Mutating a minibinder against an HTH cro/C1-type domain-containing protein

The target is a bacterial HTH cro/C1-type domain-containing protein, and the sequence used here may be just one domain of it.

Target sequence: MKNKLQQFREILGLTQEQLGKLVGVSRQAINAIETEKFEPYIWLAYEIAKVFRSNIEEVFLFEESERKSRSEQSRGVI

Starting minibinder, 92 residues: GEEEALLRRFERALKTGSDETLERLFQAFERRHDRAFRRFFGKRFSVAEFYLDPEIRKEALKSPEFREFLRLHRAFNEVRIAYLERQAALKQ

In silico complex, binder last:
């Protein structure tokens, strides 16, 4: 799963270990998420987003929606 | 300001304070930090814009008040970690 977790974490000056402590997982789990080796369950993604006071979809990029605008997808003329 | 004073009180309470004192100070810090957060975000730019748009981040960082807020936000995360570690140590 594509994500901006490393960018968000580094802007706050948090290490992977510190973020792991804040959300109750290991440093290795944070690293696996950042390197796209592991997809977090929704509860973990939610807790991570709360650290940044952000929405899940702003930190974690769902494949389909990240590449296209909703107006292009909808063709809302109809 | 008041956030810095709360941070210093919390740091002292980590050394000598009761768990009840720590919890009260932590909650007070969370409330003030949340108010400061809403003051900066939601009027000029969103949180996501700050994280994802380097030009918005650069412009926001020109404000001494915003730089101080961001410093306190980082300090708050360290305080939260210290609090969680103390709670874990109490459980053994």
């Amino acid at each position: 799963m594509k994500n901006k977790l490393q960018q968000f974490r580094e802007i706050l000056g948090l290490t992977q270990e510190q973020l792991g402590k804040l959300v109750g997982v290991s440093r290795q789990a944070i690293n696996a998420i950042e390197t796209e080796k592991f997809e977090p369950y929704i509860w973990l993604a939610y807790e991570i987003a709360k650290v940044f006071r952000s929405n899940i979809e702003e930190v974690f990029l769902f494949e389909e929606s990240e590449r296209k605008s909703r107006s292009e997808q909808s063709r809302g003329v109809i | 300001g008041e956030e810095e004073a709360l941070l210093r009180r919390f740091e002292r309470a980590l050394k000598t304070g009761s768990d009840e004192t720590l919890e009260r100070l932590f909650q007070a810090f969370e409330r003030r930090h949340d108010r400061a957060f809403r003051r900066f975000f939601g009027k000029r730019f969103s949180v996501a814009e700050f994280y994802l748009d380097p030009e918005i981040r650069k412009e926001a960082l020109k404000s001494p008040e915003f730089r101080e807020f961001l410093r306190l936000h980082r300090a708050f995360n360290e305080v939260r970690i210290a609090y969680l570690e103390r709670q874990a140590a109490l459980k053994q």

The site is mostly helical. Target Phe8, Ile11, Leu12 and Phe52 form a hydrophobic patch facing binder helix 3, while binder helix 5 runs from that patch toward target Gln18, Lys21 and Leu22. Binder helix 2 meets Arg53 in a target loop. All structures and binding effects described here are computed, and none is measured. Each step mutates the parent, meaning the best design so far.

1. Valine 47 to glutamine, phenylalanine 50 to arginine and arginine 57 to leucine are together expected to hurt. In the parent, Phe50 and Arg57 rest against target Ile11, and Val47 grazes target Phe52, Arg53 and Ser54. The variant has no reliable placement. Polar groups may suit this greasy region poorly, but no single mutation can be blamed.

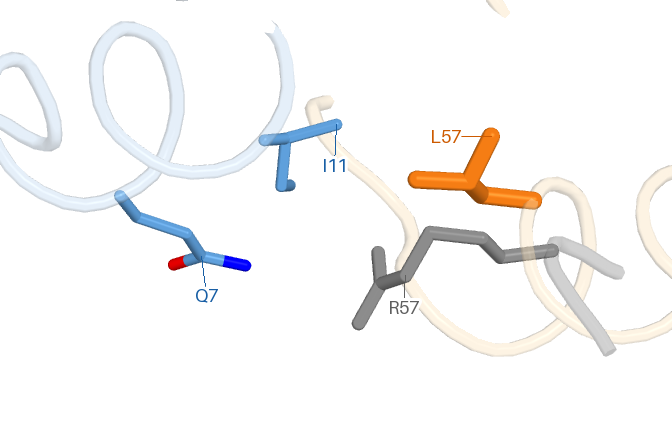
Arginine 57 to leucine, overlaid on the parent's pose near target Gln7 and Ile11, with the old side chain gray, the new one orange and target residues blue. Here and below, any dashes link polar atoms that lie close in one sampled model; the description keeps to bonds found in a majority of the models.

2. With alanine 48 to glycine, phenylalanine 50 to isoleucine and isoleucine 81 to phenylalanine, predicted affinity decreases. The parent's Ala48 touches target Glu58, its Phe50 touches target Ile11, and its Ile81 lies against target Gln18, Lys21 and Leu22. Separate patches change at once and the new complex is uncertain, so the cause stays open.

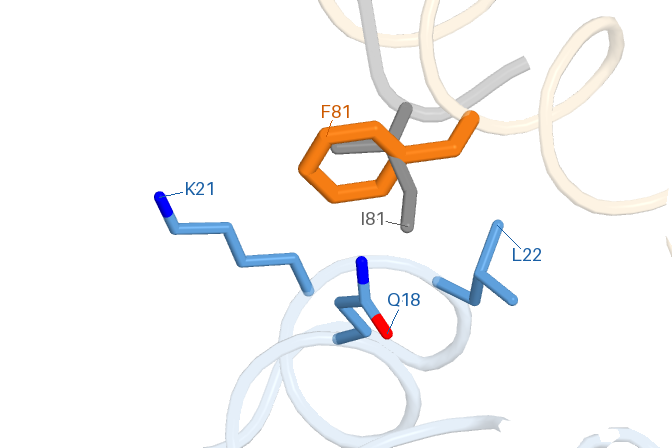
Isoleucine 81 to phenylalanine, beside target Gln18, Lys21 and Leu22.

3. Isoleucine 81 to valine, on its own, is computed to be unfavorable. Valine is one carbon smaller and may cover target Gln18, Lys21 and Leu22 less fully in this parent, though there is no dependable model of the variant to confirm that.

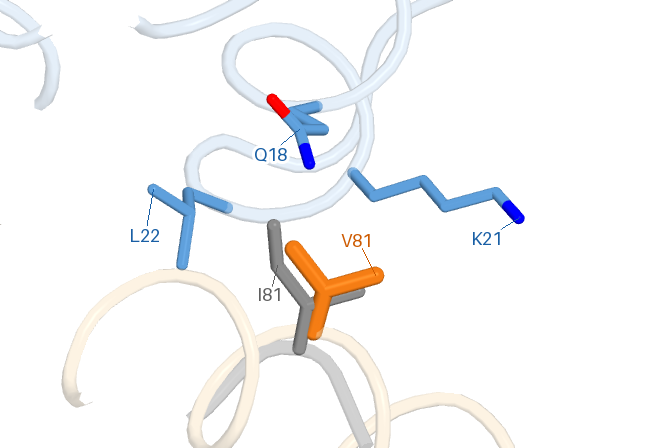
Isoleucine 81 to valine, beside target Gln18, Lys21 and Leu22.

4. Alanine 48 to glycine is predicted to be harmless, with no clear gain, so the parent stays. Removing the methyl group leaves only a glancing contact with target Glu58, which suggests that this contact contributes little.

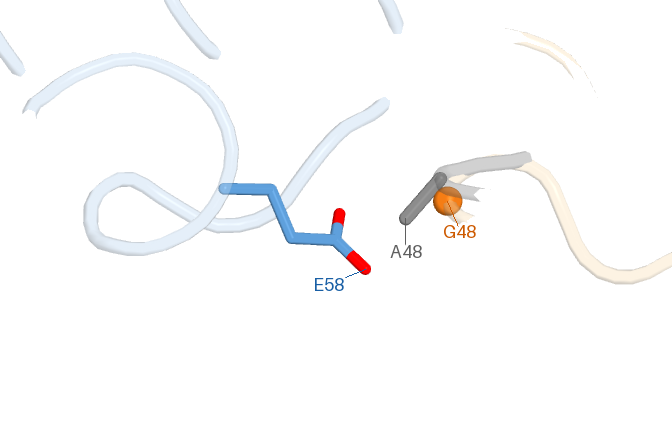
Alanine 48 to glycine, next to target Glu58.

5. Arginine 57 to asparagine is expected to hurt. The long arginine side chain reaches from binder helix 4 to target Ile11. Short, polar asparagine probably cannot supply the same nonpolar surface, although its position in the complex is unresolved.

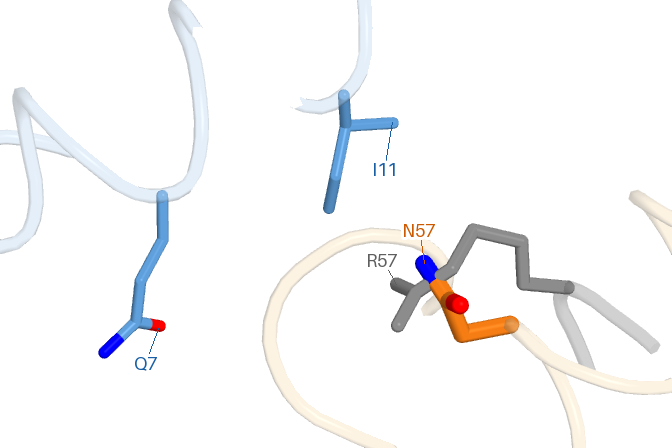
Arginine 57 to asparagine, near target Gln7 and Ile11.

6. With tyrosine 51 to isoleucine, predicted affinity increases greatly, and the variant becomes the parent. On binder helix 3, tyrosine touches target Phe8, Ile11, Leu12 and Phe52 and has a backbone hydrogen bond with target Gln7. Isoleucine nestles against target Gln7, Phe8, Ile11 and Leu12, and binder Ala48 now reaches target Phe8. A compact, branched side chain may seat the helix better. The gain comes even though binder Arg74 loses its hydrogen bonds to the backbone of target Ile11 and Leu12, along with its close contact with the latter.

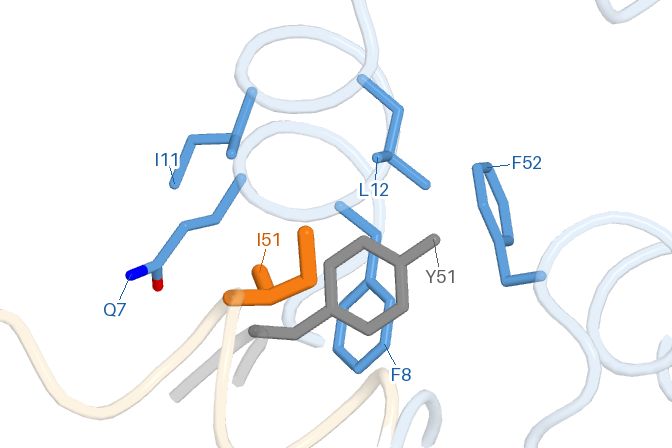
Tyrosine 51 to isoleucine, among target Gln7, Phe8, Ile11, Leu12 and Phe52.

7. Valine 47 to lysine is predicted to be very harmful. Valine only brushes target Leu12, Phe52, Arg53 and Ser54, yet the lysine variant finds no convincing binding mode. A long cationic side chain may fit badly between the hydrophobic patch and the positive charge of target Arg53.

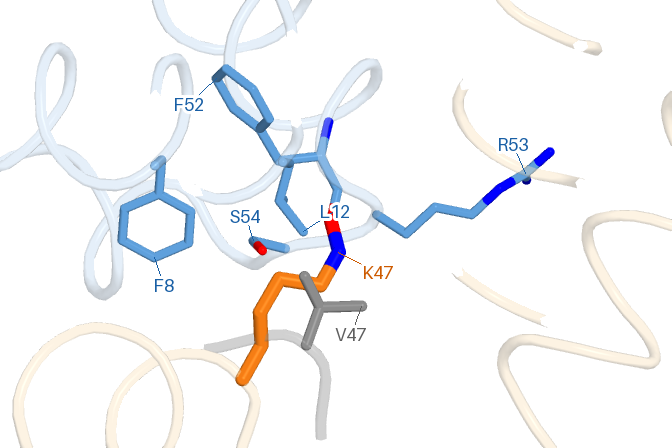
Valine 47 to lysine, near target Phe8, Leu12, Phe52, Arg53 and Ser54.

8. The combination of arginine 80 to phenylalanine, isoleucine 81 to leucine and tyrosine 83 to phenylalanine is computed to be strongly unfavorable. The parent's Arg80 and Ile81 both touch target Leu22, while its Tyr83 has no lasting contact. The variant cannot be placed reliably, so the lesson is only that making helix 5 more hydrophobic does not guarantee a gain.

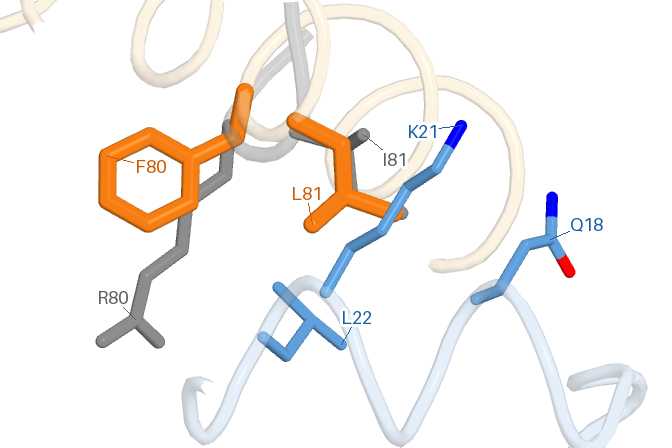
Isoleucine 81 to leucine and arginine 80 to phenylalanine, overlaid on the parent's pose by target Gln18, Lys21 and Leu22.

9. Glutamine 27 to glutamate leaves predicted affinity about the same and is not kept. Neither side chain at this helix 2 position steadily touches the target, so the added charge has no evident partner there.

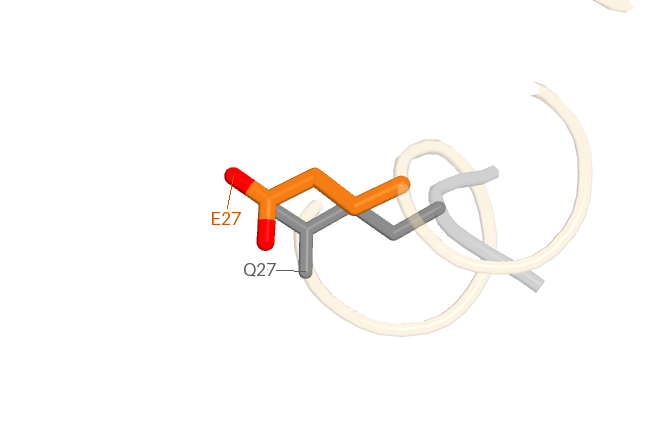
Glutamine 27 to glutamate, with no target residue close enough to draw.

10. Lysine 15 to alanine, isoleucine 51 to tyrosine and isoleucine 81 to leucine are expected to hurt badly. Binder Lys15 has no steady target contact, whereas both isoleucines sit in the interface. The new complex is uncertain. Step 6 makes the return of tyrosine a likely contributor, but the other mutations may share the blame.

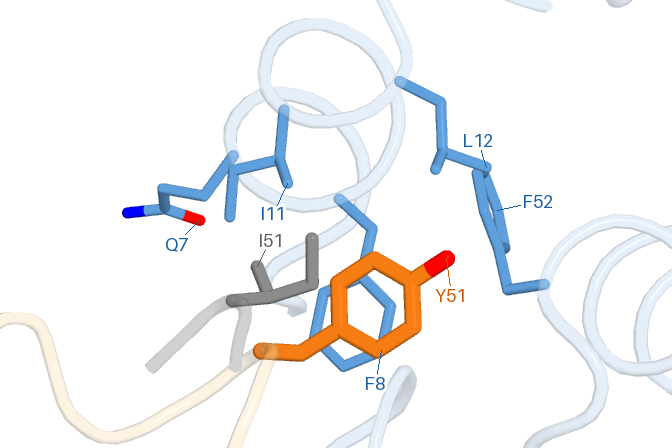
Isoleucine 51 to tyrosine, among target Gln7, Phe8, Ile11, Leu12 and Phe52.

11. With isoleucine 51 to leucine, predicted affinity decreases. Leucine reproduces the contacts of the original tyrosine, including the reach to target Phe52, and binder Ala48 loses target Phe8. Since leucine and isoleucine are isomers, shape is the likely explanation: branching next to the backbone seems to suit this patch.

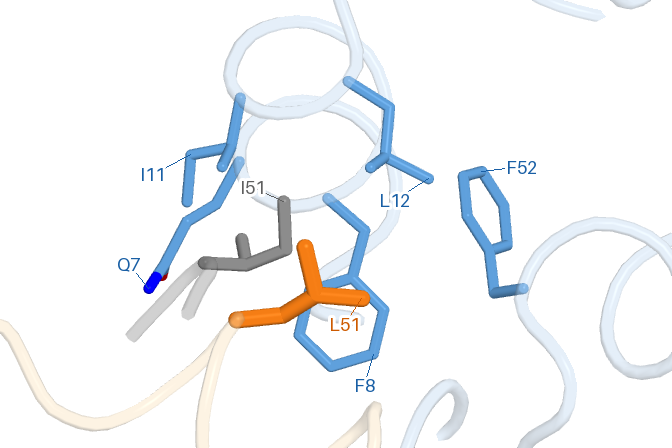
Isoleucine 51 to leucine, among target Gln7, Phe8, Ile11, Leu12 and Phe52.

12. Phenylalanine 50 to leucine, isoleucine 51 to leucine and arginine 57 to glutamate are jointly predicted to be very harmful. All three parent residues touch target Ile11, and the variant has no trustworthy placement. The loss exceeds that of step 11, suggesting an added cost from position 50, position 57 or both.

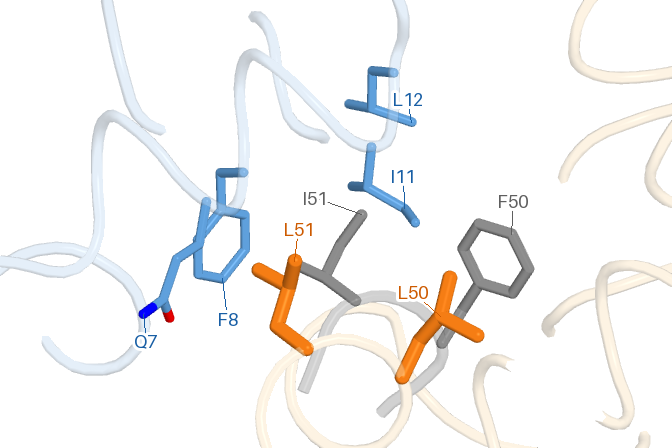
Isoleucine 51 to leucine and phenylalanine 50 to leucine, by target Gln7, Phe8, Ile11 and Leu12.

13. Arginine 74 to tryptophan is computed to be strongly unfavorable. In this parent, arginine only skims target Leu12 and Gly13. Tryptophan forms a hydrogen bond to the backbone of target Leu12, and binder Leu52 gains contact with target Gln7. These apparent gains do not explain the result.

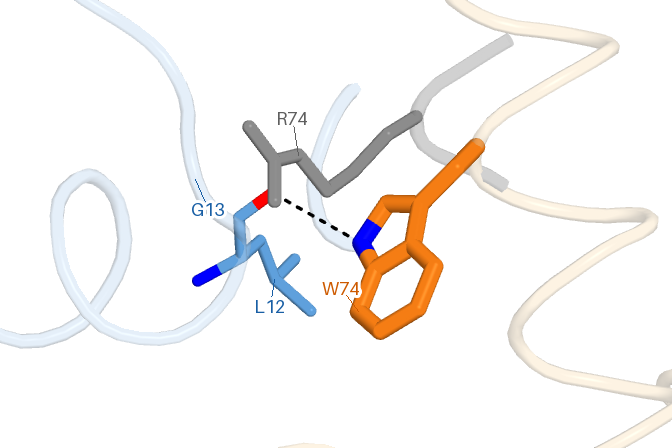
Arginine 74 to tryptophan, next to target Leu12 and Gly13.

14. Leucine 52 to asparagine is predicted to be neutral and is not carried forward. Leucine lies against target Lys4 and Phe8, whereas asparagine gives up Phe8 and adds a hydrogen bond to Lys4. Binder Val47 picks up target Phe8 and binder Arg74 settles against target Gly13, so gains and losses may balance.

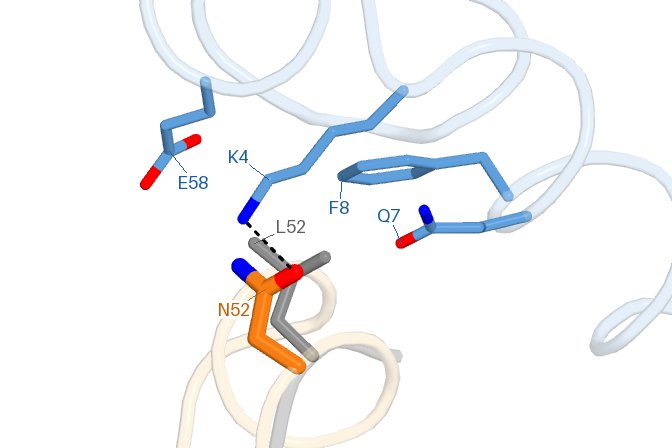
Leucine 52 to asparagine, near target Lys4, Gln7, Phe8 and Glu58.

15. Phenylalanine 66 to tryptophan, histidine 73 to asparagine and isoleucine 81 to valine are together expected to help, and all three enter the parent. Along binder helix 5, Trp66 lightly touches target Ile11, where phenylalanine has no steady contact. Binder Asn73 trades histidine's contact with target Leu12 for a hydrogen bond to that residue's backbone, a role well suited to an amide. Binder Val81 keeps isoleucine's partners, and binder Val47 gains target Phe8. Valine 81 alone is unfavorable in step 3, so its companions or the changed parent may compensate, but no mutation can be credited individually.

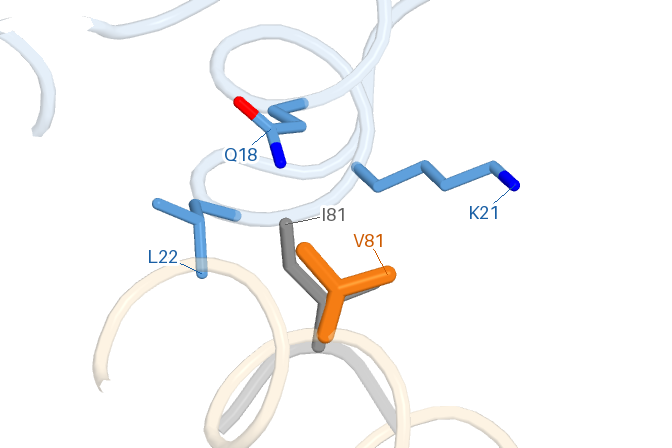
Isoleucine 81 to valine, beside target Gln18, Lys21 and Leu22.

16. Glutamine 27 to glutamate, made on the new parent, is again computed to be neutral. The position still lacks a stable contact with the target, and glutamine stays.

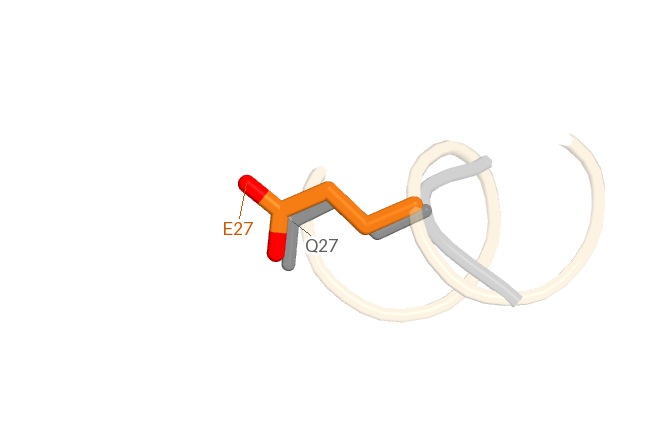
Glutamine 27 to glutamate, with no target residue within drawing range.

17. Phenylalanine 26 to aspartate is predicted to be helpful and is carried forward. Neither residue steadily touches the target from this helix 2 position. Elsewhere, binder His33 comes to rest against target Arg53, and binder Phe69 against target Leu12. The effect is probably indirect, perhaps a small shift of the helices once the bulky ring is gone.

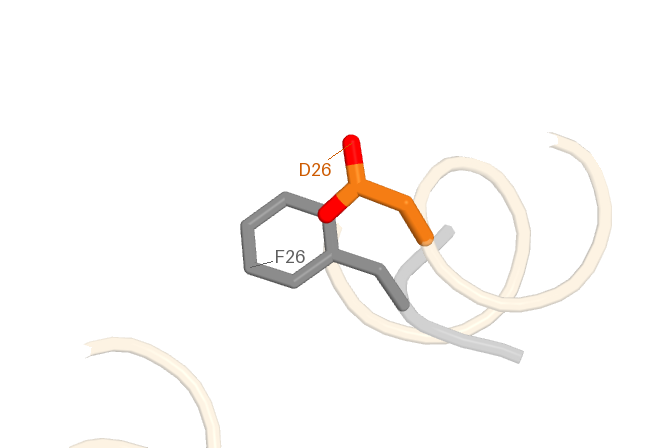
Phenylalanine 26 to aspartate, with the earlier binder overlaid on the new pose and no target residue near enough to draw.

18. With isoleucine 51 to tyrosine, predicted affinity decreases sharply. In this parent, isoleucine touches target Gln7, Phe8, Ile11 and Leu12 and also has the backbone hydrogen bond with Gln7, so that bond does not require tyrosine. The variant yields no reliable complex. This isolated reversal supports the inference that the large ring fits the patch less well.

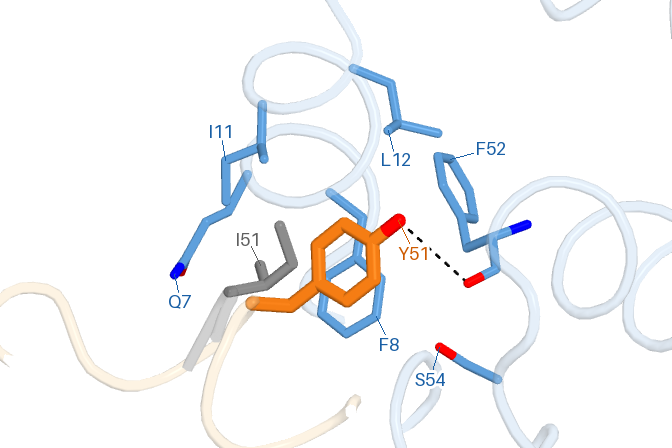
Isoleucine 51 to tyrosine, among target Gln7, Phe8, Ile11, Leu12, Phe52 and Ser54.

19. Glutamate 85 to glutamine is expected to make little difference, and the parent stays. Glutamine still lies against target Lys21 but loses the salt bridge, which suggests that this charge pair adds little.

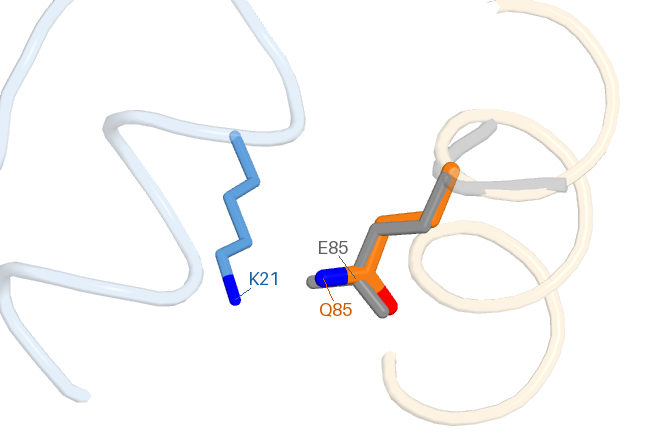
Glutamate 85 to glutamine, next to target Lys21.

The best design is the one from step 17, with a predicted affinity far above that of the start. Its changed residues are Asp26, Ile51, Trp66, Asn73 and Val81.

Final sequence: GEEEALLRRFERALKTGSDETLERLDQAFERRHDRAFRRFFGKRFSVAEFILDPEIRKEALKSPEWREFLRLNRAFNEVRVAYLERQAALKQ

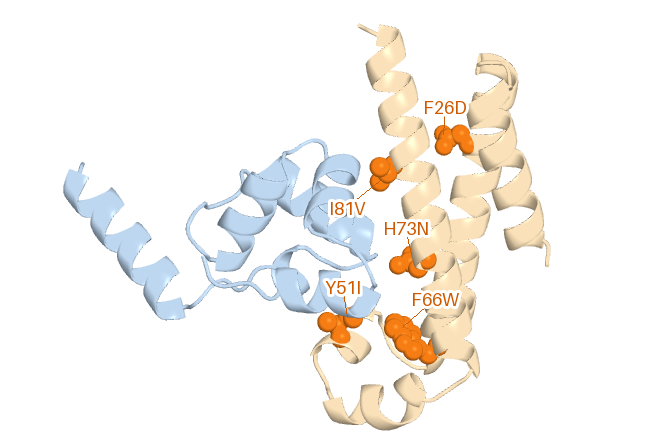
The whole final complex, with the target pale blue, the binder pale orange and side chains that differ from the start as orange spheres.

The predictions favor a binder that closely fits the hydrophobic patch at target Phe8, Ile11 and Leu12. The clearest preference is at binder position 51, where isoleucine is favored over leucine and strongly over tyrosine. Around it, binder Phe50, Arg57 and Trp66 cover target Ile11 with aromatic or long side chains. Binder Phe69 and Leu70 cover target Leu12, and binder Asn73 bonds to its backbone, though the benefit of Trp66, Asn73 and Val81 is seen only as a set. Away from the interface, aspartate is favored over phenylalanine at binder position 26.

On the flanks, binder Arg80, Val81 and Leu84 offer nonpolar surface to target Leu22, while binder His33, Phe37 and the salt-bridging Asp34 meet target Arg53, an arrangement no step tests directly. Binder positions 27, 48, 52 and 85 tolerate the single mutations tried. The predictions disfavor lysine at binder position 47, asparagine at 57 and tryptophan at 74, and they suggest that side-chain fit matters more here than any one hydrogen bond or salt bridge tested.